Scientist: The target is an AraC family transcriptional regulator from Alteromonas sp. KUL49, possibly just one domain of it. The site spans several helices and nearby loops.

The target sequence is: MGVTTILEKPVSDQILVSRLKHLLDVNHYSKMLEAARCNMNAKTPVKSYLNIPDFNNEKDLNFYLKFIAVLEKNYKDETFNRAQAADQMLISVRQLNRRLSDLFEYNFTEFLSRFRIDKAVKALEKGGAIMDLSLDVGFGTPTYFSTTFKRVTGLPPKKFQEAFFGSQSSQKKA

The starting design, a 64-residue minibinder, is: DSPEARAAREAARREAEKFLRLLEFGIRPAAELGIPNPPLDSPQGQALSNILMRFLRAMERASQ

This is the structural model for those sequences.
Amino acid sequence: MGVTTILEKPVSDQILVSRLKHLLDVNHYSKMLEAARCNMNAKTPVKSYLNIPDFNNEKDLNFYLKFIAVLEKNYKDETFNRAQAADQMLISVRQLNRRLSDLFEYNFTEFLSRFRIDKAVKALEKGGAIMDLSLDVGFGTPTYFSTTFKRVTGLPPKKFQEAFFGSQSSQKKA
Amino acid sequence: DSPEARAAREAARREAEKFLRLLEFGIRPAAELGIPNPPLDSPQGQALSNILMRFLRAMERASQ
């Protein structure tokens, strides 16, 4: 029995759930709800090496989504750099650096490297050849790729593939 | 039912509404650009899913 005559409570739990379901339905995000429920039940999601922070406001979320969109567009280009990213985001390099420092534990170079490594891990899951992979995800040389991959994931690419996805080379004995 | 418990449930409900508004904000630009649902393993998908999980956990606390 509520004693709410002084203050009216604006939203019931049922209204919030209804708004969520409507949002997800009209935007075709129903699979996201299933995945979130699985993650809440301690199911193992696909691993990410980016350490995505918890966003608490629209400004930070908007910056993140725009930054990721710029990386998605450009990461395969080995010459892609901080100045180009800032230009595409319509901010100064100093502003880009400050926002990354405020939101993440990584500078631009490290974030881009980890973004590329996340892409590489997904490609290895599909059986990609390691040599092609370094160029496909925007590393300039296989040596730099292998060094960075080991630094980020803890294992060289070949050992990582064998440990978590099974060896592609073992499939070619026939 | 203690005053502290009622205050905690109301605070959780306010948190849930905050995360719902944040999710509404984040999903709308993707839909307006015609970008498909981001893969769950993508950086966009993970950020949005994390906000959704925070909403769900807040709703659990609000229902206690």
């Amino acid at each position: 029995m509520g004693v709410t005559t002084i203050l009216e409570k604006p939203v019931s739990d049922q209204i919030l759930v209804s708004r969520l379901k409507h949002l997800l339905d009209v935007n075709h995000y129903s699979k996201m709800l299933e995945a979130a429920r699985c993650n809440m039940n301690a199911k193992t999601p696909v691993k990410s090496y980016l350490n995505i922070p918890d966003f608490n406001n629209e400004k930070d979320l908007n910056f993140y989504l725009k930054f990721i969109a710029v990386l998605e567009k450009n990461y395969k280009d080995e010459t892609f750099n901080r100045a180009q990213a800032a230009d595409q985001m319509l901010i100064s390099v100093r502003q880009l650096n400050r926002r990354l420092s405020d939101l993440f534990e990584y500078n631009f170079t490290e974030f881009l490297s980890r973004f590329r490594i996340d892409k590489a891990v997904k490609a290895l899951e599909k059986g990609g050849a390691i040599m092609d992979l370094s160029l496909d995800v925007g590393f300039g040389t296989p040596t730099y790729f292998s060094t960075t991959f080991k630094r980020v994931t803890g294992l060289p690419p070949k050992k990582f593939q064998e440990a978590f996805f099974g060896s592609q080379s073992s499939q070619k004995k026939a | 039912d203690s005053p502290e418990a009622r205050a905690a449930r109301e605070a959780a409900r306010r948190e849930a509404e905050k995360f719902l508004r944040l999710l509404e904000f984040g999903i709308r630009p993707a839909a307006e650009l015609g970008i498909p649902n981001p893969p769950l393993d993508s950086p966009q998908g993970q950020a949005l899913s994390n906000i959704l999980m925070r909403f769900l956990r807040a709703m659990e606390r609000a229902s206690q």

Colleague: The binder meets that site with two helices and the loop between them. Every structure and effect here is computed, with nothing measured in a lab. Each step is compared with the template, the best design so far.

Scientist: What do Q44M, Q46R and S49M do in helix 2? Q44 rests on target L65 and I68, Q46 on target I52, and S49 grazes target M32 and A36.

Colleague: The modelled interface improves, and this becomes the template. M44 adds target A69, R46 hydrogen-bonds to target S48 and the L50 backbone, and M49 settles against target M32, A35 and A36. Better nonpolar packing and new polar links may both contribute, but no swap can be credited alone.

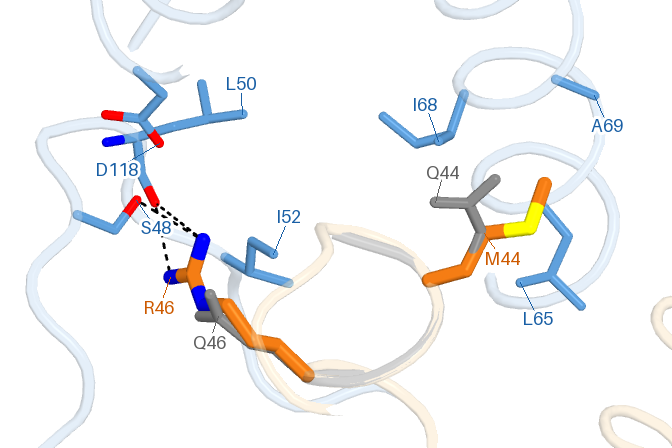
Q44M and Q46R near target S48, L50, I52, L65 and I68, with old side chains gray, new ones orange and target residues blue. Here and below, any dashes link polar atoms that lie close in one sampled model; the text counts only contacts that most of the models share.

Scientist: In helix 1, F25 lies against target E58 and N62. What about F25Q?

Colleague: It is predicted to weaken binding. Glutamine keeps target E58 but loses N62, suggesting that a broad ring covers this patch better, polar though the patch is.

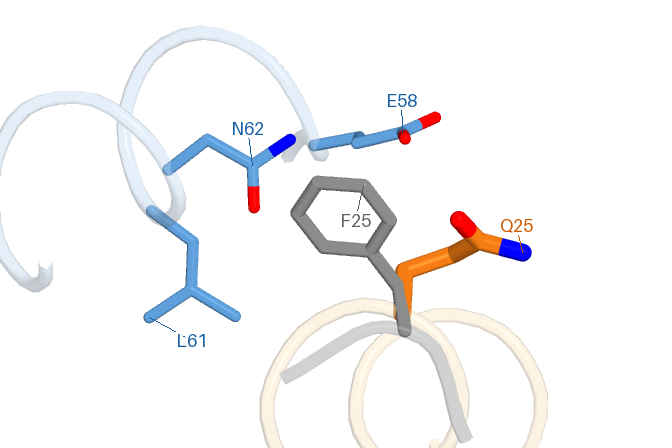
F25Q beside target E58, L61 and N62.

Scientist: And R21Y, L48F and N50L together? R21 only brushes target R19, L48 target Y29 and M32, and N50 target I52.

Colleague: That step underperforms badly in silico. The binder can't be placed reliably, so there are no contacts to show which swap is responsible.

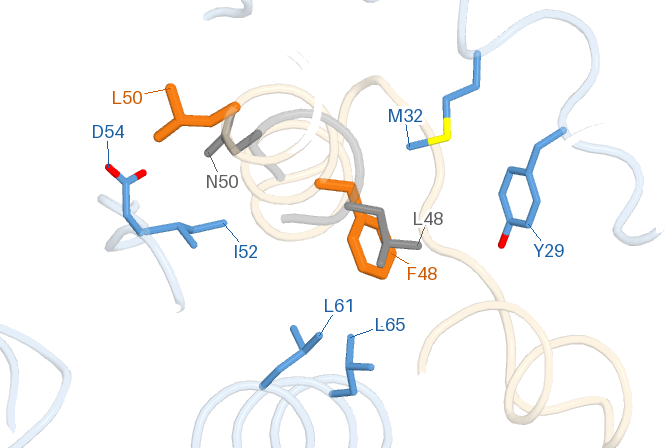
L48F and N50L, laid onto the earlier design's pose, near target Y29, M32, I52 and D54.

Scientist: Loop residue N37 hydrogen-bonds to the backbone of target H28. How does N37D fare?

Colleague: It is predicted to be harmless, though with no gain the template stays. Aspartate loses that bond, while binder I35 and N50 form others to target Y29 and D54, perhaps compensating.

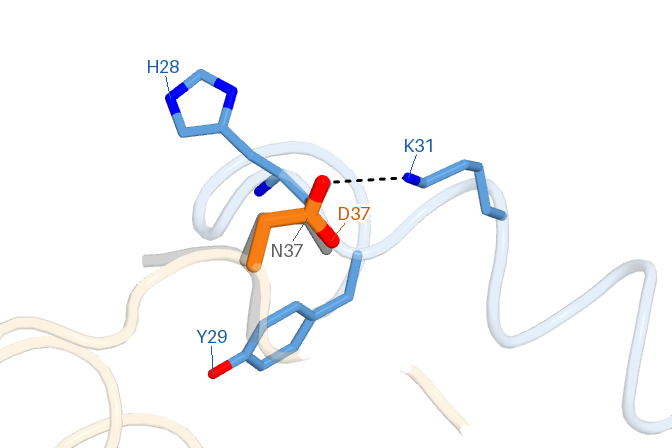
N37D beside target H28, Y29 and K31.

Scientist: P29, in helix 1, has no lasting contact with the target. What happens with P29M?

Colleague: It is predicted to be helpful and joins the template. M29 only skims target N62, L65 and K66, but binder I35 gains target A69, and binder N37 engages target Y29 more closely. Proline strains helices, so removing it may let the helix and following loop settle.

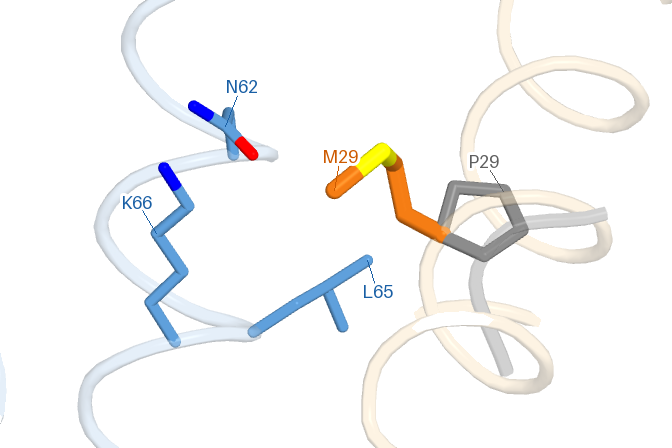
P29M near target N62, L65 and K66.

Scientist: M53, in helix 2, touches target A36, N39 and M40. What does M53E do?

Colleague: The modelled interface holds level, so M53 stays. Glutamate still meets target A36 and M40 and hydrogen-bonds to N39, plausibly an even trade.

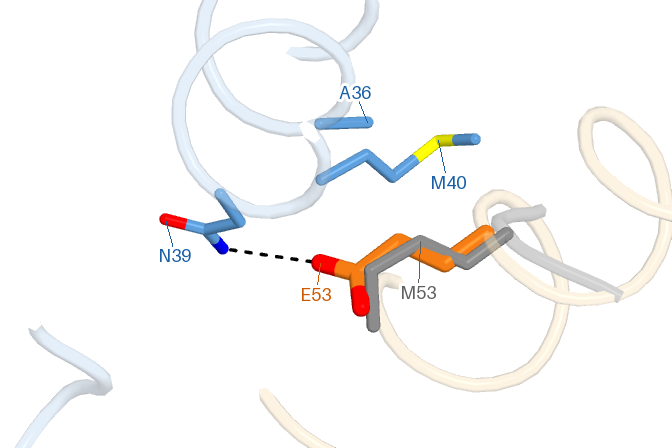
M53E beside target A36, N39 and M40.

Scientist: How about A30L in helix 1, where alanine hardly reaches target Y29 and L65?

Colleague: It makes no real difference in silico and isn't kept. Leucine reaches target L65, but binder L33 and I35 lose target A69 and E72, which may cancel the gain.

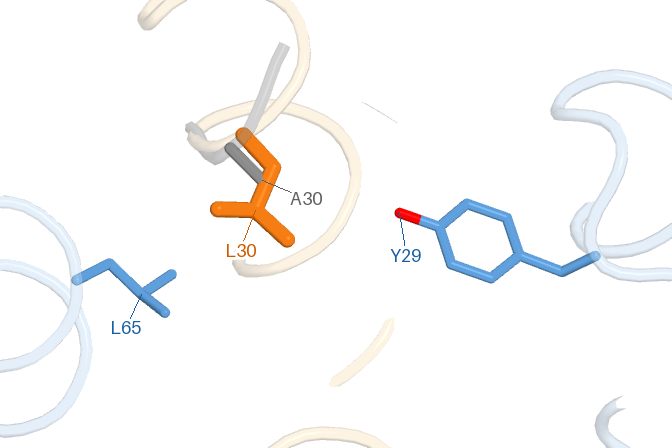
A30L near target Y29 and L65.

Scientist: In the loop, L40 leans on target M32. What comes of L40P?

Colleague: The swap is predicted to be harmless, leaving the template unchanged. Proline keeps target M32 and adds A35; the loop apparently accommodates its rigid ring.

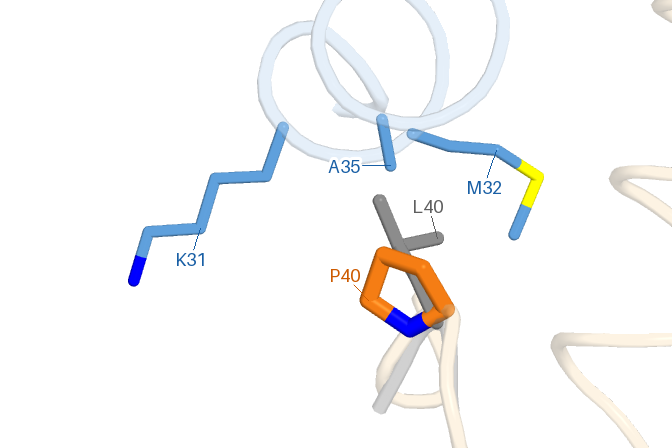
L40P beside target K31, M32 and A35.

Scientist: Take L23E in helix 1, with N50Y and R54N in helix 2. Binder L23 meets the target's own L23, and N50 grazes target I52 and D54. R54 lies along target D54 and hydrogen-bonds to target N56 and the F55 backbone.

Colleague: The combination is predicted to be very harmful, and no dependable bound arrangement emerges. A charge facing target leucines could be costly, as could losing arginine's reach, but the effects can't be separated.

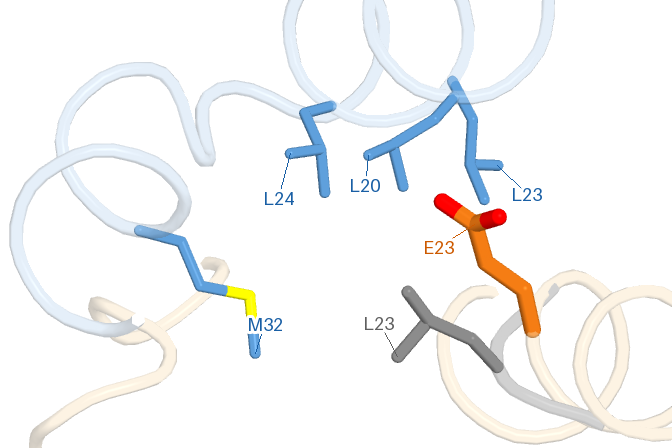
L23E, laid onto the earlier design's pose, near target L20, L23, L24 and M32.

Scientist: E60, in helix 2, is just within reach of target M40. And E60D?

Colleague: Predicted binding is about the same, and E60 stays. Aspartate's contact is equally faint, so length probably matters little here.

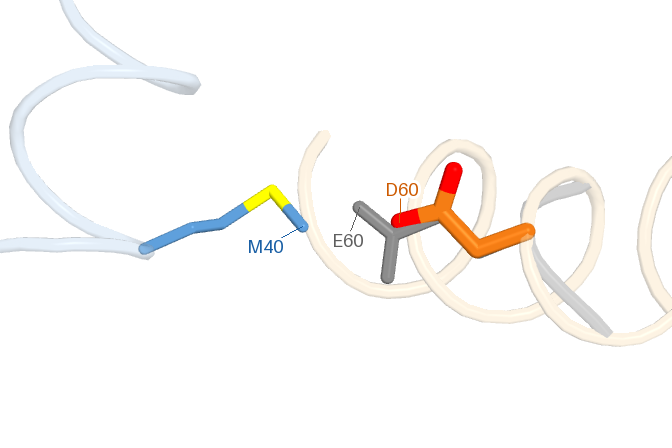
E60D near target M40.

Scientist: What of R9E, N37M and R54H? R9, in helix 1, has no regular partner. N37 hydrogen-bonds to target H28 and Y29, and R54 holds the target loop from D54 to N56.

Colleague: The modelled interface deteriorates sharply. E9 still has no partner, and M37 touches target Y29 without the hydrogen bonds. H54 keeps the bond to the target F55 backbone but loses the one to N56. Since N37D is tolerated, suspicion leans toward losing R54, though that swap isn't isolated.

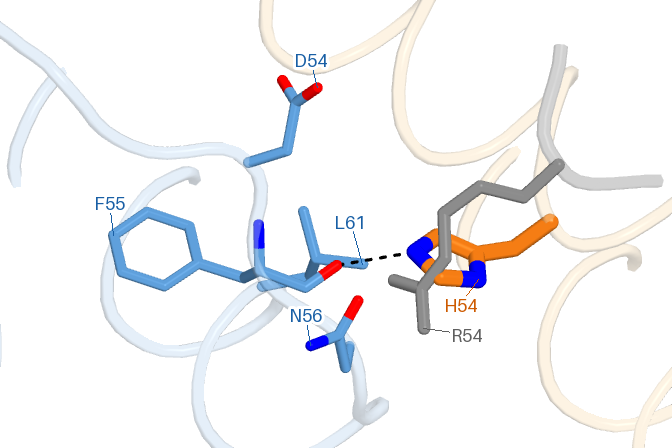
R54H beside target D54, F55, N56 and L61.

Scientist: L52, in helix 2, sits among target L20, M32, L33 and A36. How does L52Y compare?

Colleague: It ties in silico and isn't adopted. Tyrosine adds target L24 while binder L56 loses target L33 and M40, so the extra bulk seems merely to redistribute the packing.

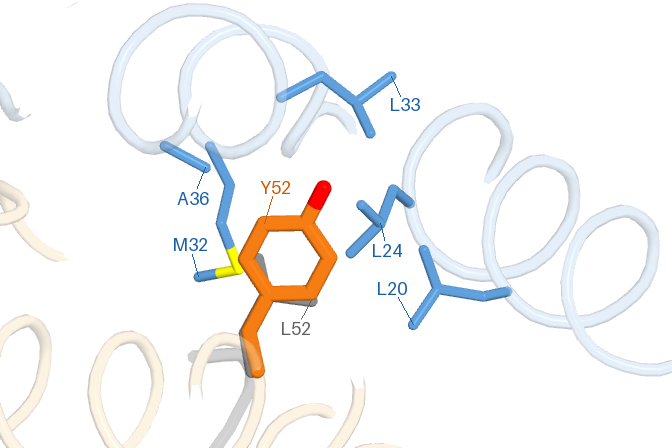
L52Y among target L20, L24, M32, L33 and A36.

Scientist: Consider E24R in helix 1, L40M in the loop and F55L in helix 2. E24 touches target L23, L40 target M32, and binder F55 target L16 and L20.

Colleague: Together they are predicted to be harmless, and the template stands. R24 keeps target L23, M40 adds target K31 and A35, and L55 lets go of target L16. Gains and losses may balance.

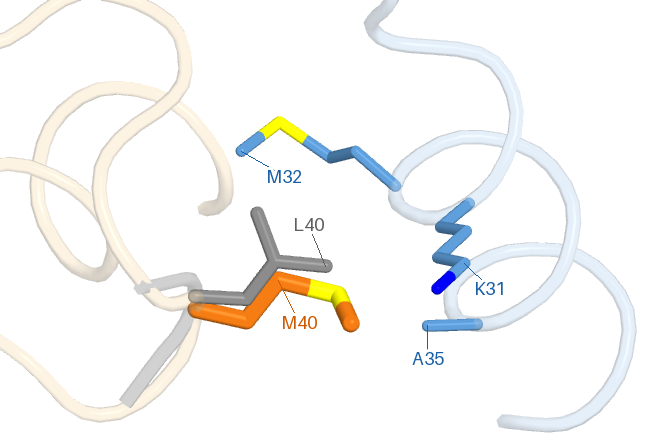
L40M beside target K31, M32 and A35.

Scientist: What about L20W, F25K and L33D, all in helix 1? Binder L20 contacts target L16, R19 and L20; F25 covers target E58 and N62; binder L33 now meets target L65, K66 and A69.

Colleague: This step is predicted to weaken binding. W20 keeps the same partners, K25 forms a salt bridge with target E58 but loses N62, and D33 gives up target L65 and K66 while its backbone bonds to target K73. Losing the ring fits the F25Q result, though the other swaps may contribute.

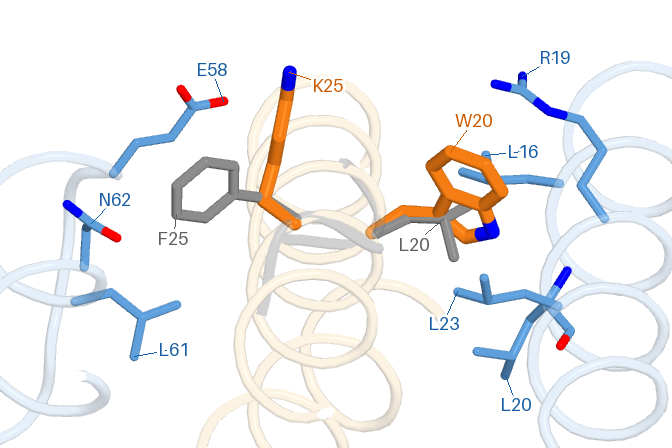
L20W and F25K near target L16, R19, L20, E58 and N62.

Scientist: And E17K, L33Q and L40F? E17, in helix 1, touches target L16; binder L33 touches target L65, K66 and A69; L40 touches target M32.

Colleague: The modelled interface neither improves nor deteriorates, so none is kept. K17 retains target L16, Q33 retains target K66 and A69, and F40 adds target A35. These positions appear fairly permissive.

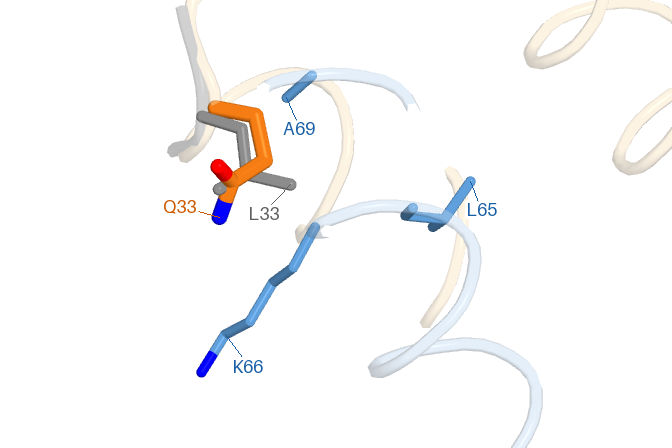
L33Q beside target L65, K66 and A69.

Scientist: Suppose E24R and G26M in helix 1 come with A62K in helix 2. E24 rests on target L23, while G26 scarcely meets target L61 and L65, and A62 grazes target D13.

Colleague: That underperforms by a wide margin in silico. R24 keeps its partner, M26 presses on target L61 and L65, and K62 forms a salt bridge with target D13 as binder R13 loses its own. These contacts don't readily explain the drop. E24R is tolerated in another combination, so crowding at 26 or competition for target D13 seems likelier.

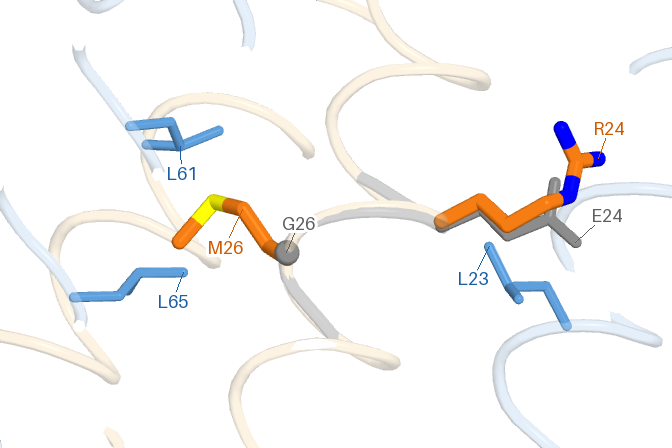
G26M and E24R near target L23, L61 and L65.

Scientist: How do L33D, P38Y and M53Y fare? Binder L33 lies on target L65, K66 and A69, loop residue P38 on target Y29, and M53 on target A36, N39 and M40.

Colleague: They are predicted to be harmful as a set. D33 keeps only target A69, Y38 barely reaches target Y29, and Y53 hydrogen-bonds to target N39 but loses M40. Binder I35 and N37 also shed contacts, so a loosened loop may be responsible.

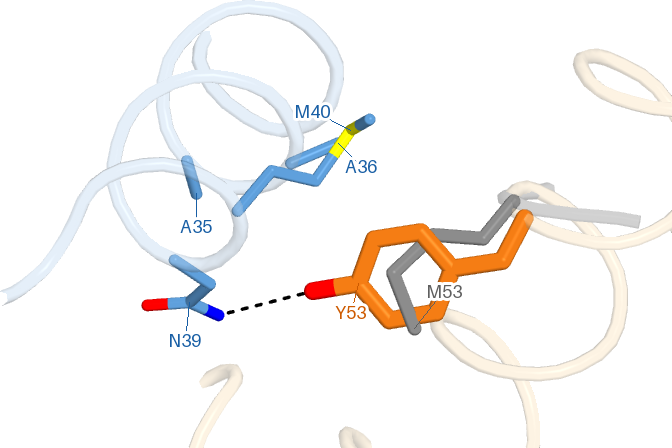
M53Y beside target A35, A36, N39 and M40.

Scientist: What does E24F do, given that E24 rests on target L23?

Colleague: Predicted binding hardly changes, and E24 stays. The ring touches the same leucine, as arginine does, suggesting little preference for charge here.

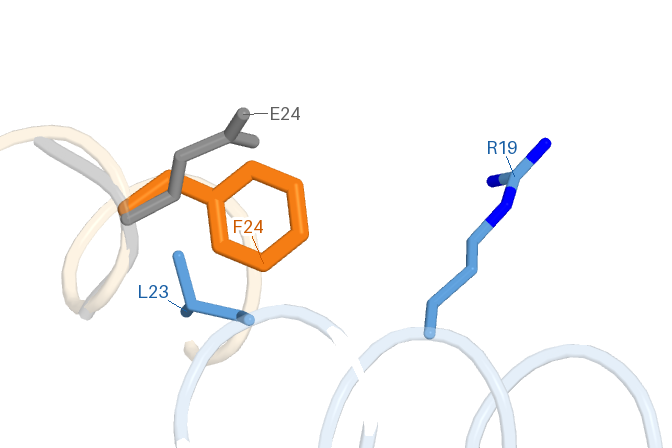
E24F near target R19 and L23.

Scientist: M29 only skims target N62, L65 and K66. What about M29K?

Colleague: It is predicted to be harmless, but isn't carried forward. Lysine lies against target L65. Its matching methionine supports the idea that the earlier gain comes from removing proline.

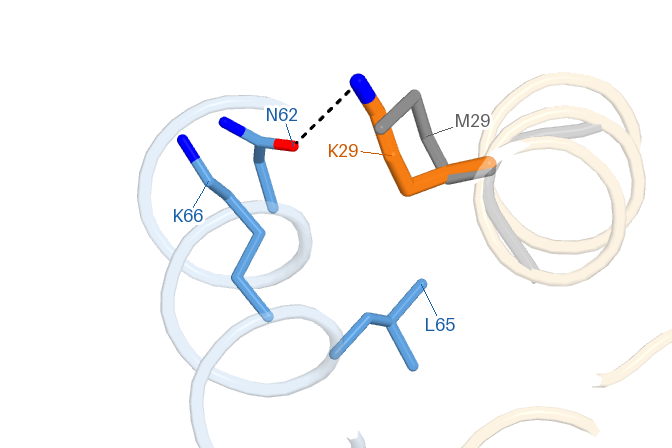
M29K near target N62, L65 and K66.

Scientist: Which design comes out best overall?

Colleague: The one carrying P29M, Q44M, Q46R and S49M, which far outperforms the start in silico and has a confidently predicted interface.

Its sequence is: DSPEARAAREAARREAEKFLRLLEFGIRMAAELGIPNPPLDSPMGRALMNILMRFLRAMERASQ

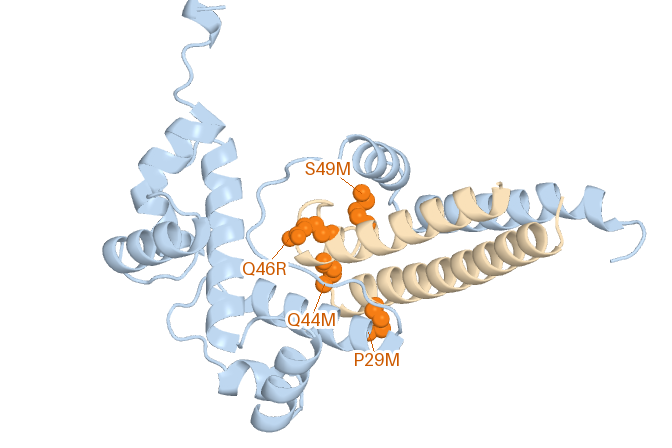
The final complex, with the target pale blue, the binder pale orange and side chains that differ from the start as orange spheres.

Scientist: So what does this target want from a binder?

Colleague: The predictions favor broad nonpolar packing on its helices and hydrogen bonds to its loops. Binder L20, L23, L52 and F55 cover the patch around target L16, L20 and L23, while an aromatic ring at binder 25 spans target E58 and N62. Methionines at 44 and 49 with arginine at 46 are favored as a group, as is a helix-friendly residue in place of proline at 29. R54 appears worth keeping for its bonds to target F55 and N56. Binder positions 24 and 40 accept varied side chains.

The predictions disfavor trading the ring at 25 for a flexible polar side chain. Less certainly, because these swaps come only in combinations, they argue against acids at binder 23 or 33, shorter residues at 54, and added bulk at 26, 48 or 50.